The starting design, a 69-residue minibinder, sat with its second and third helices against a VOC family protein from Microbacteriaceae.

Target sequence: MSQKITPFLWFGGRLGEAIELYTSTFPDSEVLETVDRDGQLFTANFRIGGIEVSGMNVPEGPVFNEAISLVVDCDDQAEVDRYWEALTAGGGREDRCGWLVDPFGVSWQITPRRLIELVNDPDPARAQRAMEEMLTQNKIDIAAIERAADG

Starting binder sequence: GEGLSLEELIERLERVIYKFSAPMANTIRWIIQQARRTGSKEQALENLKILMKYGSDEEKEIYREEIAQ

The structures were computed, and the effect of every sequence change was inferred from those predictions rather than measured.

On binder helix 2, Ala22 lay against the target's Glu66 and Trp99, and Pro23 against its Asp95, Arg96, Cys97 and Trp99. Thr27, Trp30 and Gln34 continued toward target Met131, Val119 and Asn120. Binder helix 3 followed the target helix bearing Gln128, Met131, Glu132 and Leu135, with Lys53 forming a salt bridge to Glu132. Throughout, Glu66 and all higher-numbered residues belong to the target, and lower numbers to the binder.

The mutant p.Pro23Leu + p.Ile50Val + p.Tyr54Phe, set against the starting design, left the predicted advantage with the start. Leu23 no longer touched Asp95, the shorter Val50 kept Glu132 but gave up Gln128 and Met131, and the Lys53 salt bridge disappeared. Phe54 kept the tyrosine's contacts. Thinner packing may have contributed, but no replacement could be blamed individually.

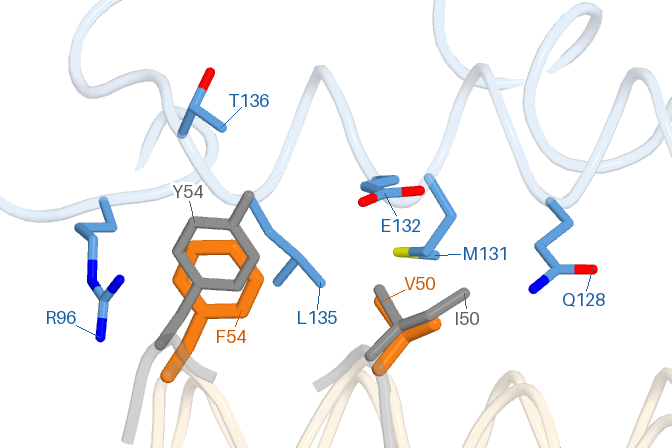
p.Tyr54Phe and p.Ile50Val near Arg96, Met131, Glu132 and Leu135, with old side chains gray, new ones orange and target residues blue. Only one of the repeated predictions is pictured each time, with dashes for its possible hydrogen bonds; the description keeps to bonds found in a majority of the models.

With p.Gln43Lys + p.Tyr54Phe applied, modelled binding was reduced. Position 43, on helix 3, traded a glancing contact with Pro124 for one with Gln128, and Trp30 left Val119. Phe54 still rested on Leu135 and Thr136 and kept the backbone hydrogen bond to Arg96, so the contacts offered little explanation.

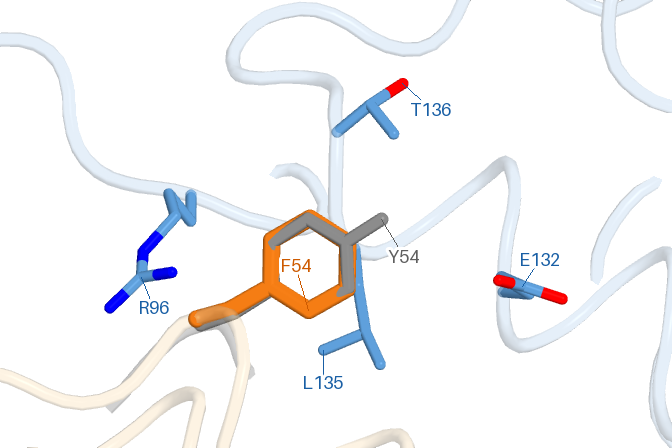
p.Tyr54Phe beside target Arg96, Glu132, Leu135 and Thr136.

What p.Pro23Ile + p.Tyr54Leu did was lower predicted affinity sharply. The mutant could not be placed reliably, leaving no new contacts to read. Both original rings had lain near Arg96, and branched aliphatic chains may have been poor substitutes at one or both sites.

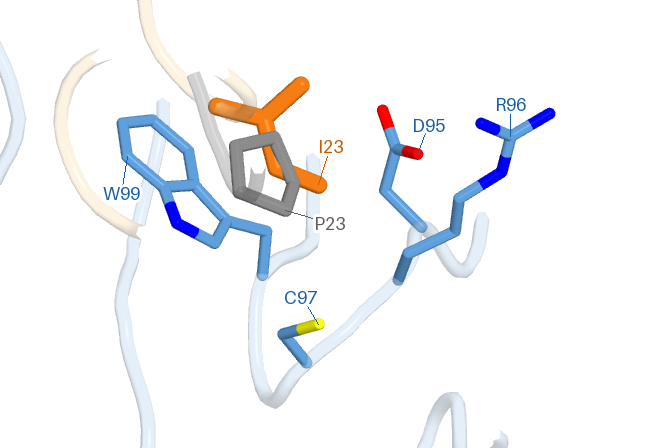
p.Pro23Ile with target Asp95, Arg96, Cys97 and Trp99.

Provided p.Asn47His + p.Leu51Val was present, the binder's computed hold loosened. Its placement was again uncertain. On helix 3, Asn47 had hydrogen-bonded to Gln128 and touched Met131, while Leu51 met Leu135. A bulkier imidazole and a shorter valine could each have spoiled that fit.

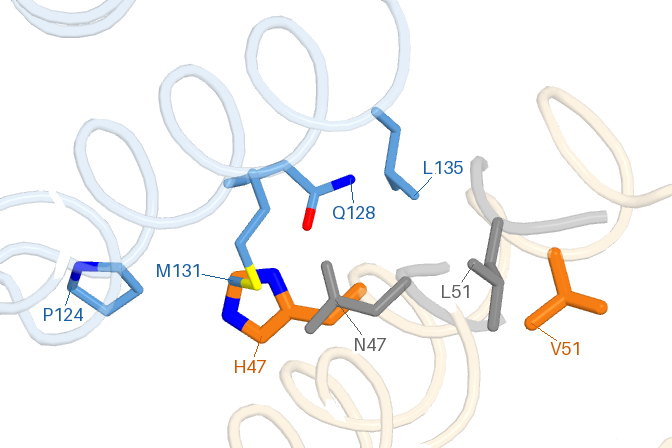
p.Asn47His and p.Leu51Val near target Gln128, Met131 and Leu135.

Per the model, p.Ala22Trp + p.Pro23Gln probably impaired recognition severely. No dependable complex emerged. Two compact residues had nestled against Trp99, with the Ala22 backbone bonded to Glu66, so there was perhaps no room for an indole and a long polar chain.

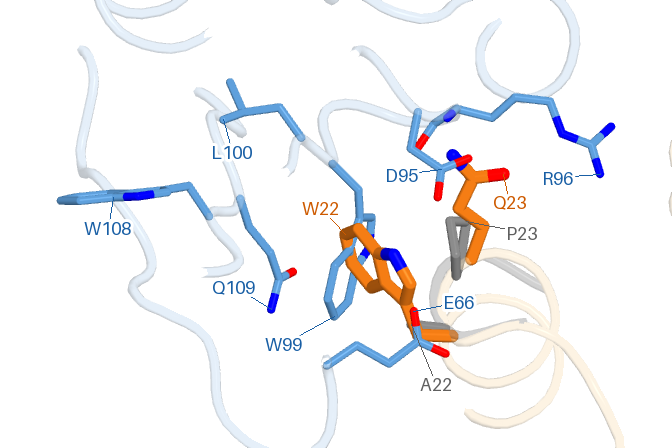
p.Pro23Gln and p.Ala22Trp near target Glu66, Arg96 and Trp99, with the mutant laid onto the earlier design's pose.

Between p.Pro23Arg + p.Thr27Trp and the working design, still the starting sequence, predicted binding favored the working design. The mutant's position was unresolved. Arginine would have brought positive charge near Arg96, and tryptophan considerable bulk where threonine had met Met131 and Leu135.

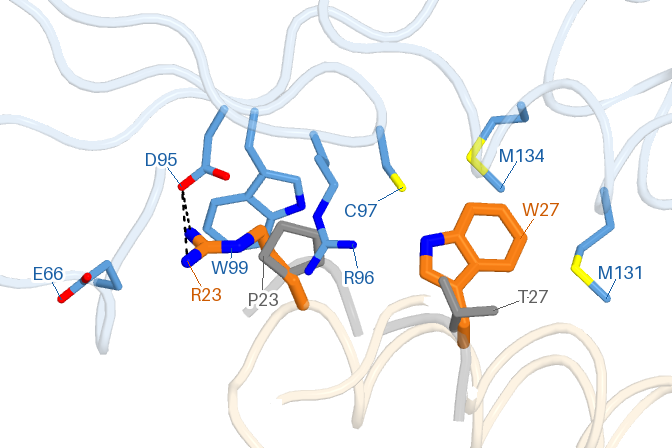
p.Pro23Arg and p.Thr27Trp near target Arg96, Trp99, Met131 and Met134.

With p.Gln34Arg applied, binding was expected to be enhanced. Glutamine had hydrogen-bonded to Asn120, whereas arginine reached the backbone of Asp121 and Pro122. A long chain ending in a guanidinium donor plausibly suited this loop's carbonyls. Trp30 gave up Met131 and its hydrogen bond to Val119 but gained Ile116 and Met134, and Met24 met Arg96. This mutant became the working design.

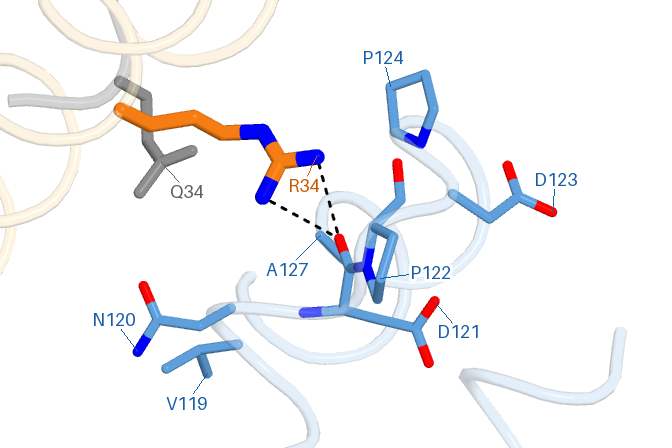
p.Gln34Arg beside the target stretch from Val119 to Pro124.

The effect of p.Thr27Asn was to lower predicted affinity. Threonine had rested on Met131, while asparagine touched Cys97 and Leu135 instead. Pro23 lost Arg96 and Cys97, and Met24 lost Arg96. A polar amide was probably ill suited to such hydrophobic surroundings.

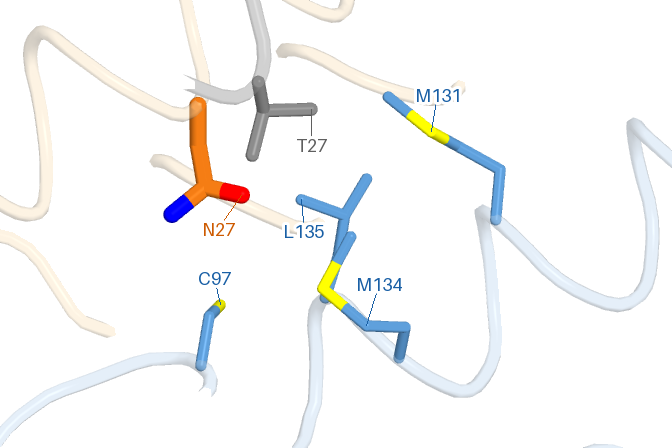
p.Thr27Asn among target Cys97, Met131, Met134 and Leu135.

With p.Pro23Trp + p.Arg34Lys present, the modelled hold loosened greatly. Trp23 kept the proline's neighbors, but Lys34 lost the bonds to the loop backbone and only grazed the nearby helices. Thr27 and Ile31 came off Met131, and the binder's Glu46 approached the like-charged Glu132.

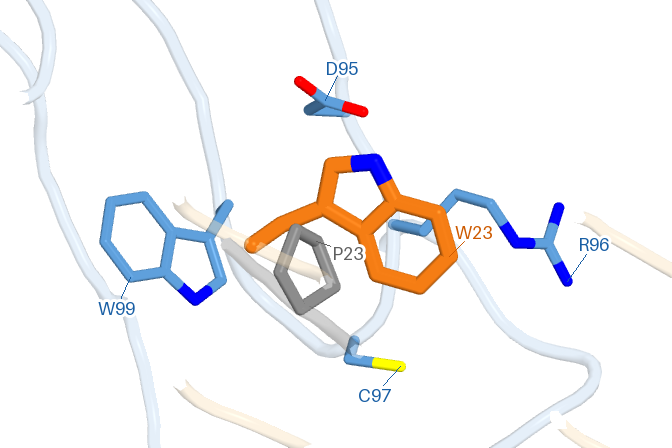
p.Pro23Trp against target Asp95, Arg96, Cys97 and Trp99.

Per the model, p.Pro23Trp alone probably impaired recognition severely. Again the indole touched the same residues as proline, yet Thr27 and Ile31 left Met131, and Met24 left Arg96. Its bulk may have displaced helix 2. Since tryptophan sufficed for a large loss, the previous result said little about lysine.

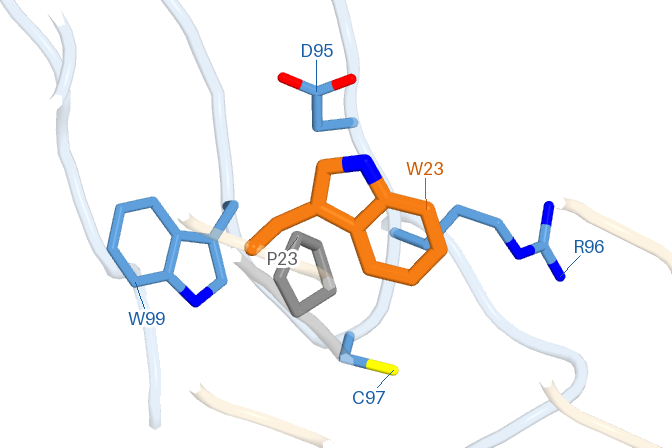
p.Pro23Trp with Asp95, Arg96, Cys97 and Trp99 of the target.

Comparing p.Tyr54Leu with the working design gave the predicted advantage to the working design. There, Tyr54 hydrogen-bonded to Glu132 and lay on Glu132, Leu135 and Thr136. Leucine kept Thr136 and the backbone bond to Arg96, and packed against that arginine, but lost Glu132 and Leu135. Both the ring and its hydroxyl seemed useful.

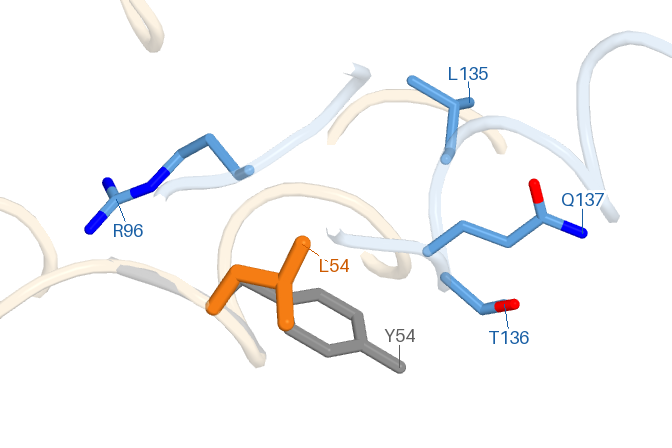
p.Tyr54Leu near target Arg96, Leu135 and Thr136, with the old binder laid onto the new pose.

With p.Ile31Val + p.Leu51Lys applied, predicted binding was greatly reduced. The model found no convincing arrangement. Ile31 on helix 2 had covered Met131, and Leu51 had covered Leu135. Shortening the first and putting a charge at the second presumably undermined this hydrophobic contact, in unknown proportions.

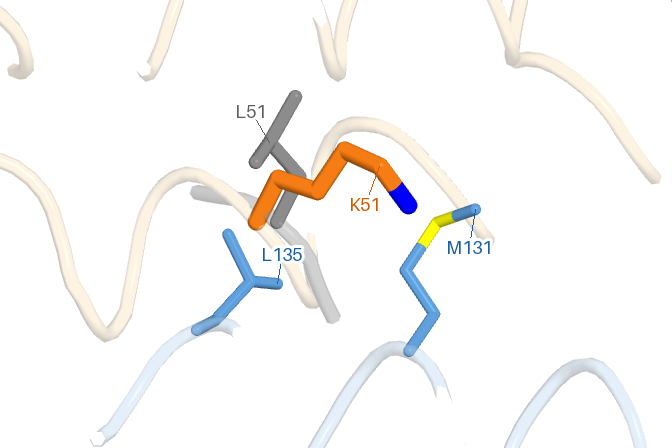
p.Leu51Lys beside target Met131 and Leu135.

What p.Arg34Phe + p.Gln43Ile + p.Glu59Arg did was cut computed affinity steeply. Phe34, whose side chain cannot donate the hydrogen bonds arginine made, lay on Ala127, Gln128 and Met131 instead. Ile43 lost Pro124 and only brushed Gln128, while Arg59 on helix 4 lost the glutamate's faint contact with Arg96. The missing loop bonds were a plausible cause, though not an isolated one.

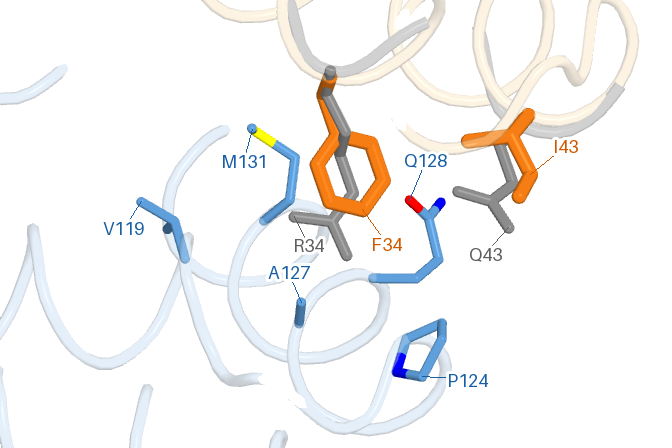
p.Arg34Phe and p.Gln43Ile near target Pro124, Ala127, Gln128 and Met131, with the old binder laid onto the new pose.

Given p.Ile31Ala + p.Arg37His, the predicted hold slackened greatly. Alanine scarcely reached Met131, and histidine, further along helix 2, lost the hydrogen bond that Arg37 had made to Asn120. Both side chains were apparently too short, and new contacts elsewhere did not compensate.

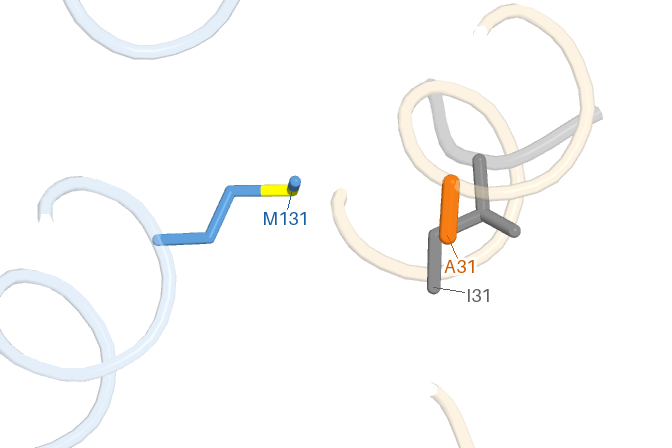
p.Ile31Ala facing target Met131.

Per the model, p.Thr27Val + p.Gln43Asp probably enhanced recognition. Val27 stayed on Met131, with a methyl in place of the hydroxyl, which likely suited that nonpolar surface. Asp43 exchanged packing on Pro124 for a hydrogen bond to Gln128, while Asn47 lost its own bond to that residue. Either replacement could have supplied the gain, and both entered the working design.

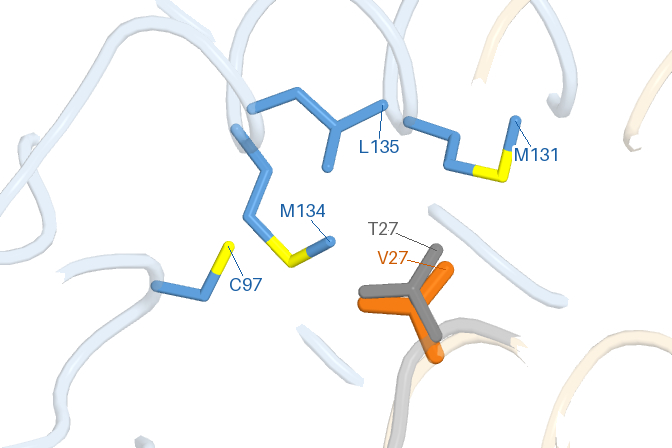
p.Thr27Val among target Cys97, Met131, Met134 and Leu135.

For p.Lys53His against the working design, the predicted advantage stayed with the working design. Lysine had formed the salt bridge to Glu132, whereas histidine, shorter and mostly neutral, made no lasting contact. Loss of that charge pair was the simplest explanation.

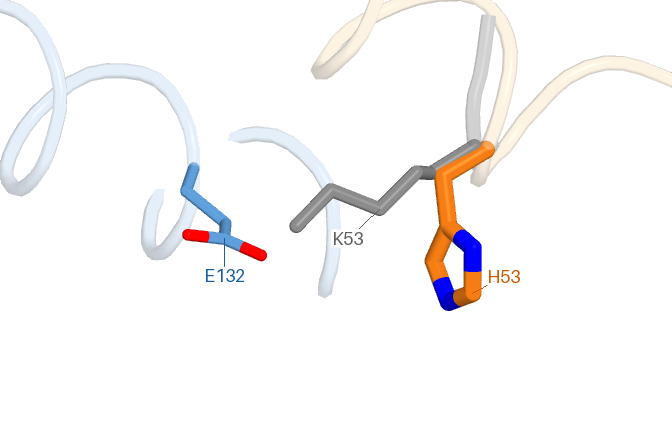
p.Lys53His opposite target Glu132.

With p.Arg34Asn + p.Arg37Gln applied, modelled binding was much reduced. Arg34 had bonded to the Asp121 backbone and Arg37 to Asn120, but neither amide engaged the target steadily. Asp43 also lost Gln128, and Ile50 lost Met131. Polarity without the arginines' reach and charge appeared insufficient.

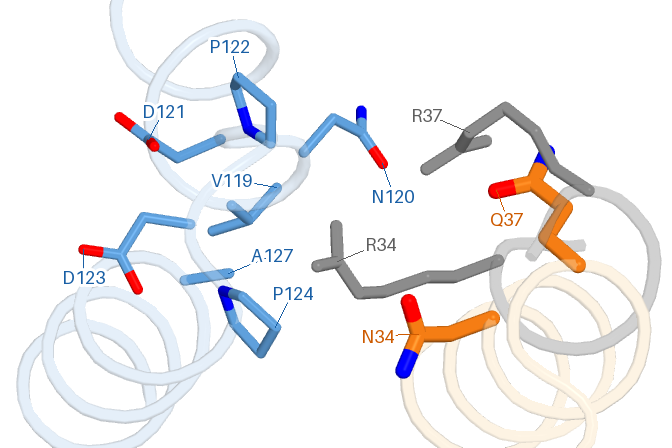
p.Arg34Asn and p.Arg37Gln beside the target stretch from Val119 to Pro124.

The effect of p.Trp30Met + p.Ala44Thr + p.Glu46Ala was to raise predicted affinity. Met30 kept Met134 but relinquished Ile116 and Val119, and Val27 gained Leu135. Position 44 stayed clear of the target, and Ala46 only skimmed Gln128, where glutamate had packed. A flexible methionine may have let helix 2 settle, or removing a negative charge near Glu132 may have helped, but the contacts did not decide this. All three were carried forward.

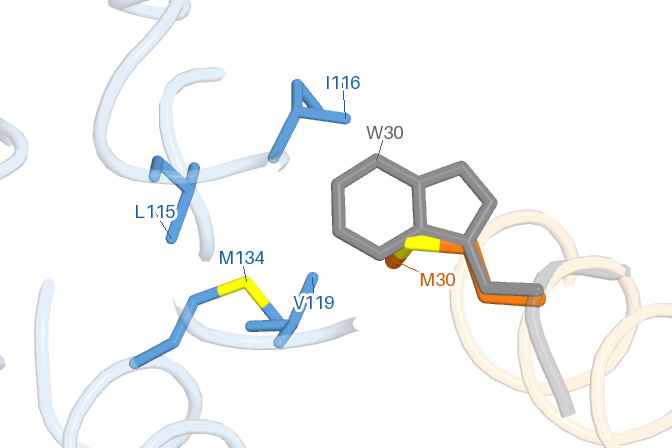
p.Trp30Met near target Leu115, Ile116, Val119 and Met134.

Provided p.Asn47Ser + p.Tyr54Ile was present, the expected hold loosened greatly. Ser47 hydrogen-bonded to Gln128 but left Met131, as did Val27 and Ile31. Ile54 contacted only Arg96, losing Glu132, Leu135 and Thr136. This echoed the leucine result at 54, although serine may have shared responsibility.

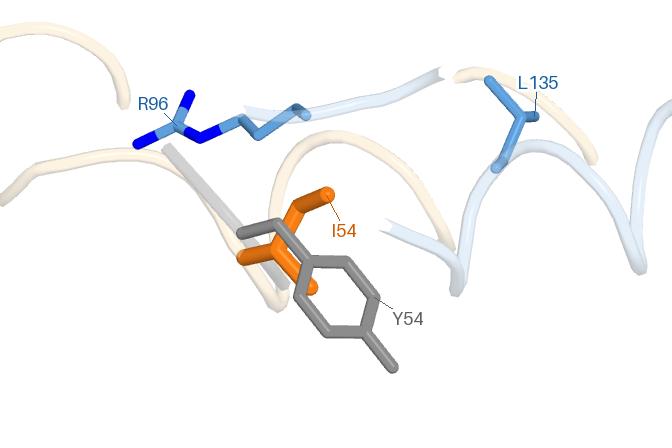
p.Tyr54Ile near target Arg96 and Leu135, with the old binder laid onto the new pose.

The best design overall carried p.Thr27Val + p.Trp30Met + p.Gln34Arg + p.Gln43Asp + p.Ala44Thr + p.Glu46Ala. It had a confidently modelled interface and was predicted to bind far better than the start.

Final binder sequence: GEGLSLEELIERLERVIYKFSAPMANVIRMIIQRARRTGSKEDTLANLKILMKYGSDEEKEIYREEIAQ

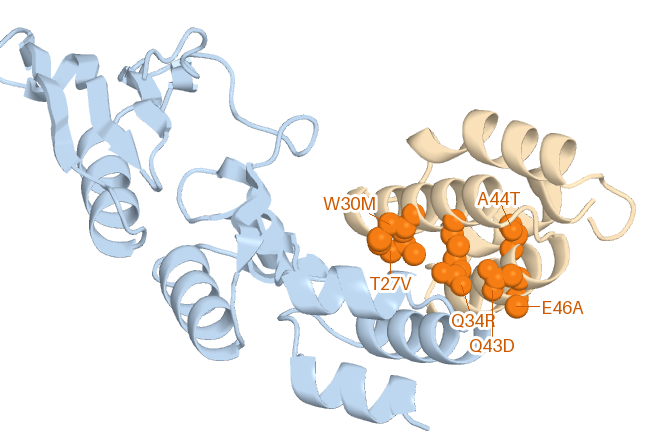
The whole final complex, with the target pale blue, the binder pale orange and side chains differing from the start as orange spheres.

The predictions favored a binder that covered the target's Met131, Met134 and Leu135 with medium-sized hydrophobic side chains, namely Val27, Met30, Ile31, Ile50 and Leu51, with Asn47 alongside. Beside Trp99 and Arg96 they favored compact Ala22 and Pro23. Around this center they favored long, positive hydrogen-bond donors at 34 and 37 for Asn120 and the Asp121 backbone, an acceptor at 43 for Gln128, and both Lys53 and Tyr54 for Glu132, with the tyrosine ring also covering Leu135 and Thr136.

Changes to avoid, on the same predictions, were bulk at 23, an amide at 27, smaller side chains at 31, 50 or 51, charge at 51, and loss of the arginines, Lys53 or Tyr54. The evidence was most direct for positions 23, 27, 34, 53 and 54, which were each changed alone, while the other preferences were inferred from combined replacements.